Client: The target is a DUF6438 domain-containing protein from Sphingomonadaceae: MKKSILAGLFLLGGCVTPESAAPPVEVIEYRTSACFGACPVYHIAVSSDGVVAWEGIQHVATSGRRQFVIQPREWEAFKAALAPYRPTGTQVYGSTPETCSGPIATDAPGVEIRWRDNDRDDYLNAYFGCDLEANRALYQALADAPDRLPLNLYIGR

The starting minibinder is: NFDFFFKYYDFYKVESFEKGDYIYIVGRNEEGRKMIIYRPKKNPKAKYYYEKYLKIFLKYIKR

Backbone model:
Amino acid sequence: MKKSILAGLFLLGGCVTPESAAPPVEVIEYRTSACFGACPVYHIAVSSDGVVAWEGIQHVATSGRRQFVIQPREWEAFKAALAPYRPTGTQVYGSTPETCSGPIATDAPGVEIRWRDNDRDDYLNAYFGCDLEANRALYQALADAPDRLPLNLYIGR
Amino acid sequence: NFDFFFKYYDFYKVESFEKGDYIYIVGRNEEGRKMIIYRPKKNPKAKYYYEKYLKIFLKYIKR
């Protein structure tokens, strides 16, 4: 089988290692930033197989690294909450005039989000101090997305 | 509303002023930390932004 496969057994692609037959793993990373207030600072990596890697940094109930499992419906809800805001490639609402076209507030919080799957790697950096009034709906939706995940004992809220 | 933003702050006063080519709105907490919003005066929307952001900050002042 294998020697004929070496040269002429392409026809038997039936020794079947089905390429990537398993569902592709998707990962959404969600990272908050510090502010001058009591903003929770944490990072999560949320996988489509339901694994969450937590890192609590500041103003959170659970400091350090933890890992836990979520329900499929919690993954789907978190993914769906962020989906309308997923850019193609990179999008930035920044803290400088070069990255923000409206009024800028100092010392505000923000989030960074990265979507990775087999086909795409997309990134959003949203500094909430960049024209807060004009971007309220976007920033509200980004800030609320973690509510779809069972994070209350980790964040402490 | 803007609760998702302001819930982590305890601003107790806000003030505004013009200086140079900029209009400033400054929110302060009791510890003296401040958030500064600024915009160029020459921006044709400067008055609109000033009125909008001042109103937002005033709503969230701790009494």
């Amino acid at each position: 089988m294998k020697k004929s496969i070496l040269a002429g057994l392409f026809l038997l692609g039936g020794c079947v290692t089905p390429e990537s037959a398993a569902p592709p793993v998707e990962v959404i990373e969600y990272r908050t930033s510090a502010c001058f207030g009591a903003c929770p600072v944490y990072h999560i990596a949320v996988s489509s197989d339901g694994v969450v890697a937590w890192e609590g940094i500041q103003h959170v109930a659970t400091s350090g690294r933890r890992q836990f499992v979520i329900q499929p419906r919690e993954w789907e809800a978190f993914k769906a909450a962020l989906a309308p805001y997923r850019p193609t490639g990179t999008q930035v609402y920044g803290s400088t005039p070069e990255t923000c076209s409206g009024p800028i507030a100092t010392d505000a919080p923000g989030v960074e989000i990265r979507w990775r799957d087999n086909d795409r790697d997309d990134y959003l950096n949203a500094y909430f101090g960049c024209d807060l009034e004009a971007n309220r709906a976007l920033y509200q939706a980004l800030a609320d997305a973690p509510d779809r995940l069972p994070l209350n004992l980790y964040i402490g809220r | 509303n803007f609760d998702f933003f302001f819930k982590y702050y305890d601003f107790y006063k806000v003030e505004s002023f013009e200086k140079g080519d900029y209009i400033y709105i400054v929110g302060r907490n009791e510890e003296g930390r401040k958030m500064i919003i600024y915009r160029p005066k020459k921006n044709p929307k400067a008055k609109y932004y000033y009125e909008k952001y001042l109103k937002i900050f005033l709503k969230y002042i701790k009494r």

Consultant: All structures and binding effects here are computed predictions, untested by experiment.

Client: The first step changes binder phenylalanine 2 to leucine and isoleucine 36 to threonine. Is this a poorer binder than the starting template?

Consultant: Yes, it is predicted to be far poorer. Phe2 rests against target Leu132, Glu133 and Arg136, while Ile36 hydrogen-bonds through its backbone to target Thr106. The variant has no reliable bound position, and this step cannot separate the changes.

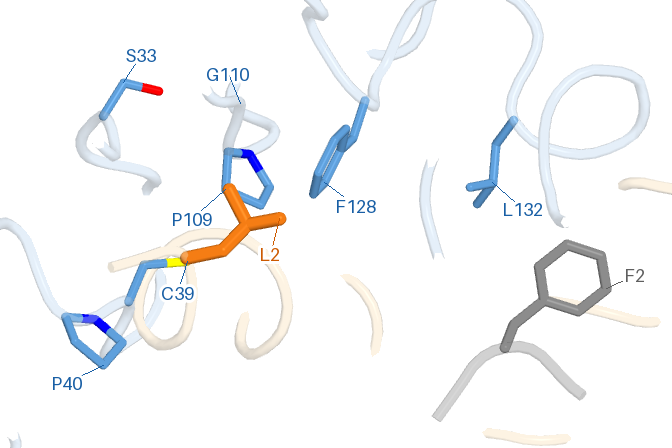
Phenylalanine 2 to leucine is overlaid on the earlier pose, with the old side chain gray, the new orange, and target residues including Phe128 and Leu132 blue. Each close-up shows one of several predicted models, with close polar atoms joined by dashes; a bond that most other predictions lack is treated as absent in the text.

Client: Is tyrosine 9 to valine, with methionine 35 to glutamine, worth pursuing?

Consultant: No, it should bind worse. Tyr9, in a loop, touches target Cys35, Gly37 and Pro109 and hydrogen-bonds to the Asp107 backbone; valine only grazes the target. On the binder's third strand, glutamine trades methionine's packing against target Phe36, Ala105 and Ala108 for hydrogen bonds to the Thr106 and Asp107 backbone. These apparently fail to repay the losses.

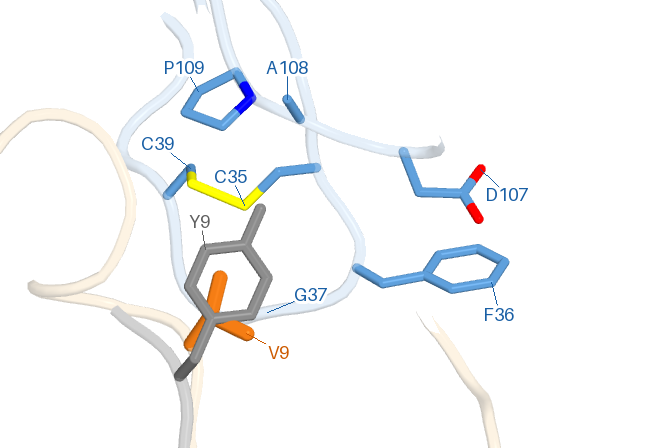
Tyrosine 9 to valine appears beside target Cys35, Gly37, Asp107 and Pro109.

Client: Does isoleucine 37 to valine hurt binding?

Consultant: Yes, it hurts predicted binding. Either side chain meets target Ala105 from the third strand. Binder Tyr53 loses its hydrogen bond to target Asp131, but the local contacts offer no clear explanation.

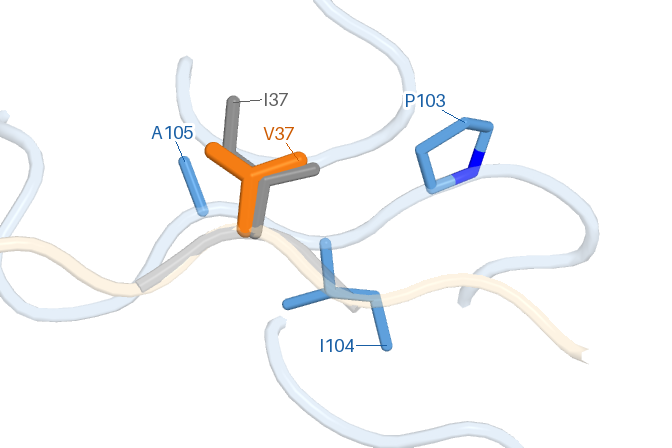
Isoleucine 37 to valine is shown with target Pro103, Ile104 and Ala105.

Client: Real talk, is phenylalanine 5 to valine bad news?

Consultant: Yes, modelled binding suffers greatly. From the first helix, Phe5 reaches a hydrophobic patch of target Ala108, Pro109, Phe128 and Leu132. With valine, no convincing complex emerges. Lost packing could contribute on this template, though that is an inference.

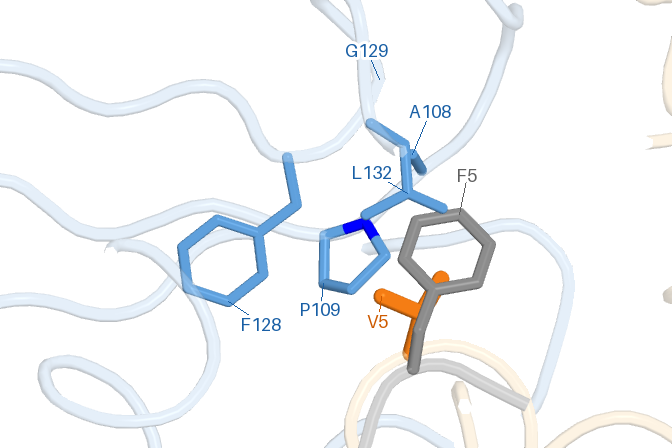
Phenylalanine 5 to valine appears with target Ala108, Pro109, Phe128 and Leu132.

Client: Sort phenylalanine 4 to tyrosine, plus isoleucine 56 to lysine: stronger, weaker or no change?

Consultant: Much weaker, by prediction. Phe4, in the first helix, lies against target Phe128, Tyr139, Gln140 and Ala143; Ile56, in the second, touches target Glu133. The variant's placement is uncertain. Added polarity may disturb the packing, but neither change is isolated.

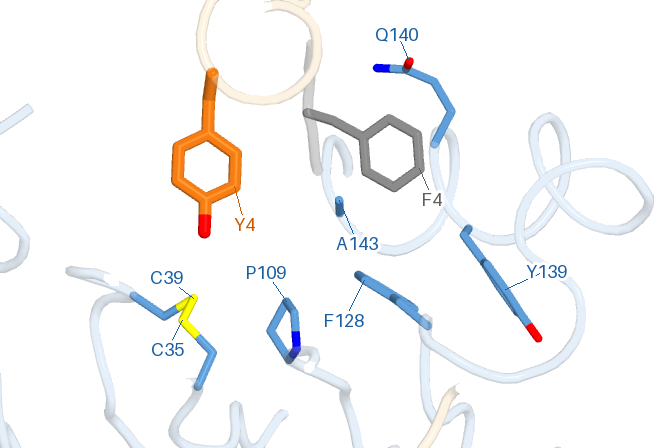
Phenylalanine 4 to tyrosine is overlaid on the earlier pose near target Phe128, Tyr139 and Gln140.

Client: Could isoleucine 36 to threonine alone weaken the interaction?

Consultant: Yes, it is expected to weaken it sharply, leaving no dependable bound arrangement. Ile36 bonds to target Thr106 through backbone atoms that threonine also has, so the contacts do not explain this.

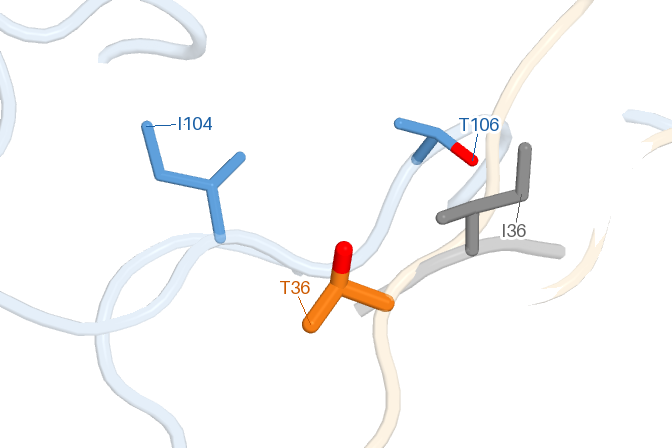
Isoleucine 36 to threonine is shown beside target Ile104 and Thr106.

Client: Does tyrosine 38 to leucine, with tyrosine 49 to aspartate, make a poorer binder?

Consultant: Yes, a far poorer one in the predictions. Tyr38, on the third strand, only brushes target Pro103 and Ile104, while Tyr49, in the second helix, leans on that proline. The variant docks unconvincingly. Aromatic rings suit proline's nonpolar surface better than aspartate does, but either change could be responsible.

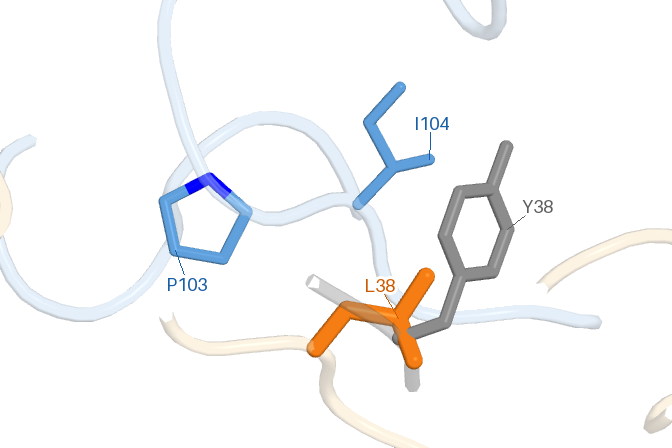
Tyrosine 38 to leucine appears beside target Pro103 and Ile104.

Client: Is tyrosine 9 to lysine worth pursuing?

Consultant: No, it should bind much worse, and its bound position is unresolved. Flexible, charged lysine probably cannot reproduce the ring's fit against target Cys35, Gly37 and Pro109 while bonding to the Asp107 backbone. That is consistent with the earlier valine variant here.

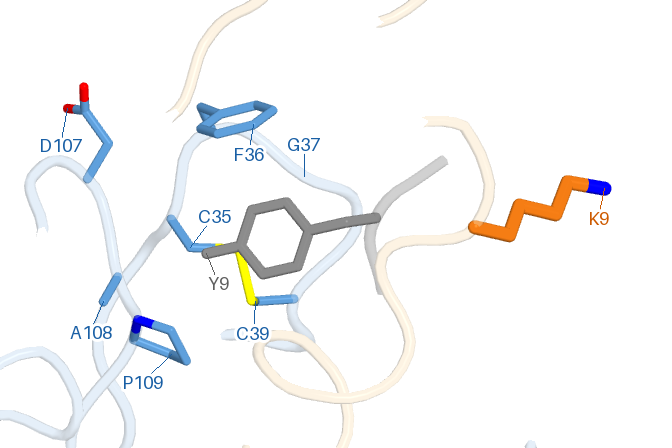
Tyrosine 9 to lysine is overlaid on the earlier pose near target Cys35, Asp107 and Pro109.

Client: Does phenylalanine 11 to tryptophan, with lysine 34 to serine, hurt binding?

Consultant: Yes, computed binding falls steeply, with no trustworthy complex. Loop residue Phe11 has no steady target contact, and Lys34, on the third strand, merely skims target Phe36, Thr106 and Asp107. Such light contacts leave the loss unexplained.

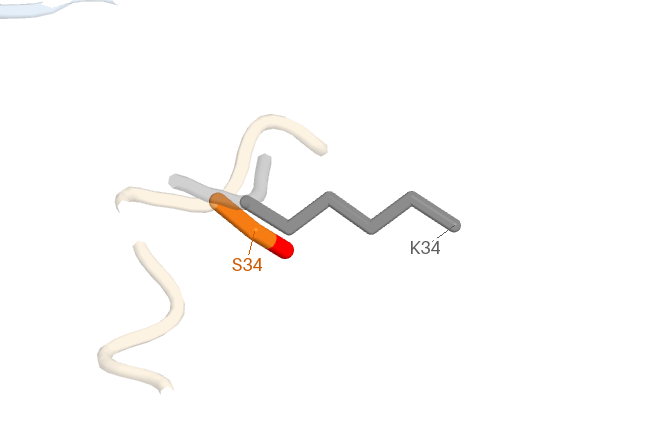
Lysine 34 to serine is shown with no target residue close enough to draw.

Client: Frankly, is arginine 39 to isoleucine bad news?

Consultant: No, good news: predicted binding rises, and this becomes the template. Both residues touch target Pro103, but isoleucine is nonpolar and favors strands, which may suit both the proline and the binder's third strand. Binder Tyr48 gains packing and a hydrogen bond with target Glu133, although other contacts lapse, including binder Tyr53's bond to target Asp131.

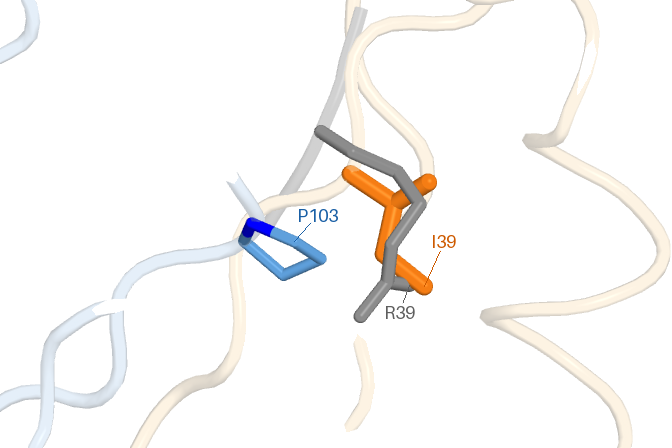
Arginine 39 to isoleucine appears beside target Pro103.

Client: Which bin takes asparagine 1 to threonine: stronger, weaker or no change?

Consultant: Far weaker, as modelled. At the binder's tip, Asn1 grazes target Arg136 and Gln140, and threonine only the latter. Binder Tyr9 and Met35 lose target Pro109 and Ala105 respectively, while binder Tyr49 gains a hydrogen bond to target Asp131. These shifts hardly explain so large a drop.

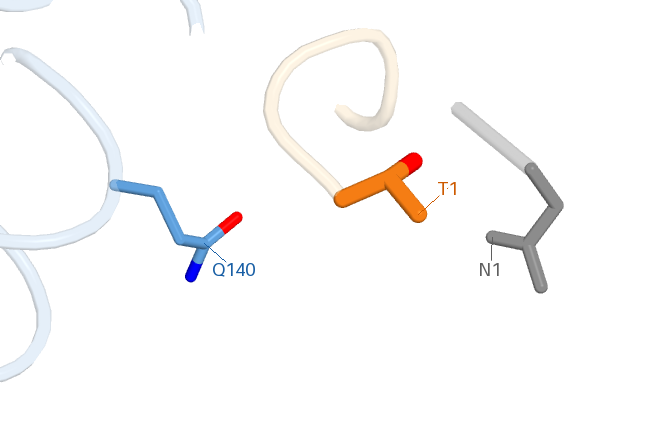
Asparagine 1 to threonine is shown near target Gln140, with the old binder overlaid on the new pose.

Client: Could tyrosine 53 to serine weaken the interaction?

Consultant: Yes, a severe weakening is predicted, with no settled docking. From the second helix, Tyr53 contacts target Pro103, Leu132 and Glu133 and hydrogen-bonds to the backbone of Leu132 and Glu133. Serine keeps a hydroxyl but presumably lacks the reach and packing surface.

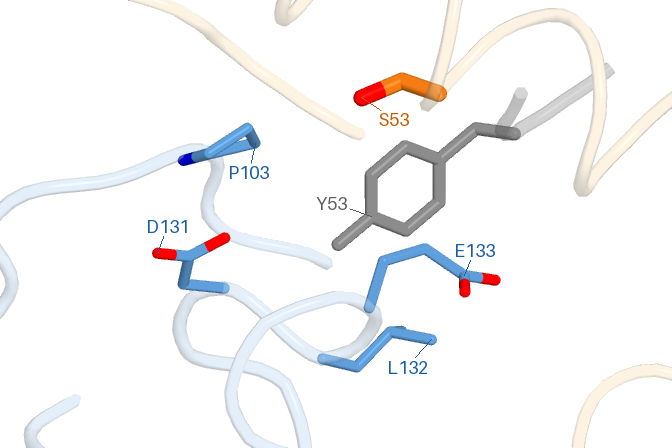
Tyrosine 53 to serine appears with target Pro103, Asp131, Leu132 and Glu133.

Client: Does isoleucine 36 to threonine, together with isoleucine 37 to valine, give a poorer binder than the template?

Consultant: No, a better one by prediction, and both changes join the template. The backbone bonds to target Thr106 and packing against Ala105 persist. Binder Phe2 gains a backbone hydrogen bond to target Arg136, and binder Phe4 picks up target Leu132 and Ala143, while some packing elsewhere disappears. Each change fares worse alone on the starting design, so their pairing, the presence of Ile39, or both may matter.

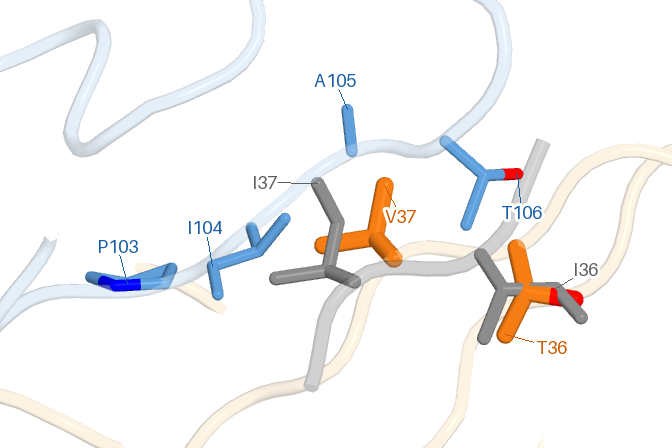
Isoleucine 36 to threonine and isoleucine 37 to valine are shown along target Pro103 through Thr106.

Client: Is lysine 34 to tyrosine worth pursuing?

Consultant: No, it is expected to bind far worse. Both residues only brush target Phe36 and Asp107. Binder Phe2 loses its bond to target Arg136 and binder Tyr48 regains target Glu133, which leaves the size of the loss unexplained.

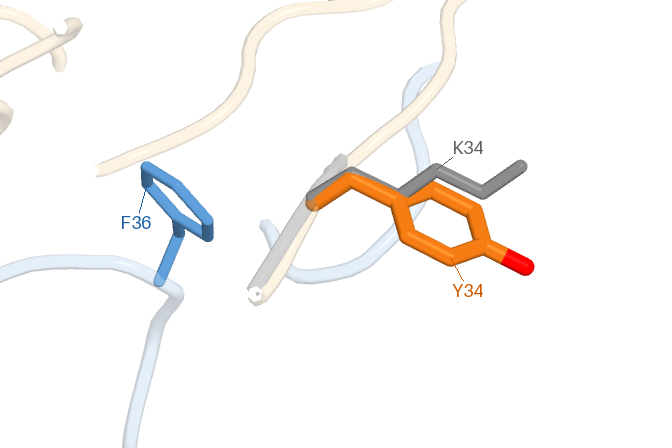
Lysine 34 to tyrosine appears beside target Phe36.

Client: Does phenylalanine 5 to proline hurt binding?

Consultant: No, predicted binding is essentially unchanged, and the template keeps Phe5. Of the hydrophobic patch, proline retains only target Pro109, and binder Phe4 also loses contacts. However, binder Phe6 now meets target Leu132 and binder Tyr38 meets target Ile104, perhaps compensating. The ring at position 5 thus seems dispensable here, and size alone cannot explain valine's result on the earlier template.

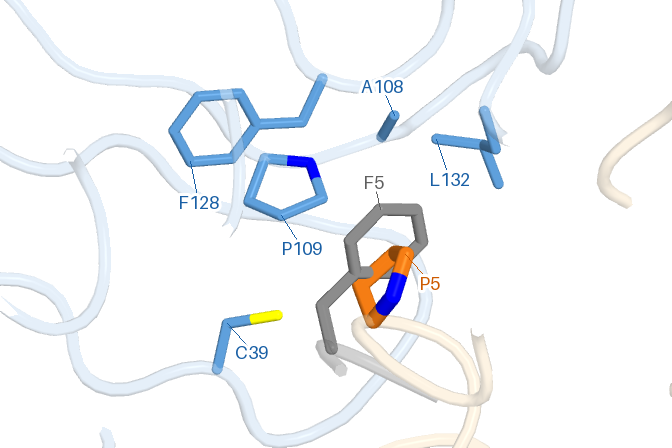
Phenylalanine 5 to proline is shown with target Ala108, Pro109, Phe128 and Leu132.

Client: Real talk, is asparagine 29 to glutamate bad news?

Consultant: No, good news: computed binding rises, and the template takes the change. Both residues touch target Phe36 from the second strand, with no new salt bridge. Binder Met35, Tyr48 and Tyr53 gain packing against target Ala108, Glu133 and Pro103 respectively, while binder Phe2 and Phe4 give up some contacts. The benefit may therefore be indirect.

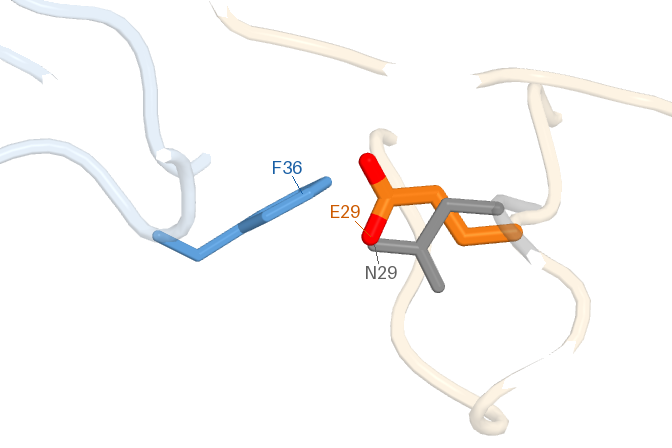
Asparagine 29 to glutamate appears beside target Phe36, with the old binder overlaid on the new pose.

Client: Which design is best overall?

Consultant: The one carrying Glu29, Thr36, Val37 and Ile39, predicted to bind far better than the start, with a confidently modelled interface: NFDFFFKYYDFYKVESFEKGDYIYIVGREEEGRKMTVYIPKKNPKAKYYYEKYLKIFLKYIKR

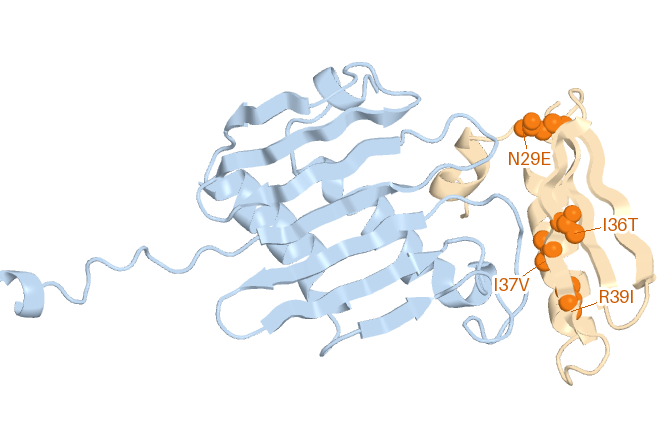
The final complex shows the target in pale blue, the binder in pale orange and the changed side chains as orange spheres.

Client: What does this target want from a binder?

Consultant: The predictions favor aromatic packing around a paired strand. Binder Phe2, Phe4 and Phe5 cover the region around target Phe128 and Leu132, although proline is tolerated at position 5. Tyrosines at binder positions 9 and 53 combine packing with hydrogen bonds to the target's backbone. Binder Thr36 and Tyr38 pair backbones with target Thr106 and Ile104, while nonpolar binder Val37 and Ile39 meet target Ala105 and Pro103. Binder Phe11, Glu29, Arg33 and Met35 gather around target Phe36.

The predictions discourage replacing binder Tyr9 or Tyr53 with small or charged residues, and treating lightly contacting Asn1 and Lys34 as free to vary. They also favor keeping Thr36 and Val37 together alongside Ile39, since a change's value can depend on its neighbors.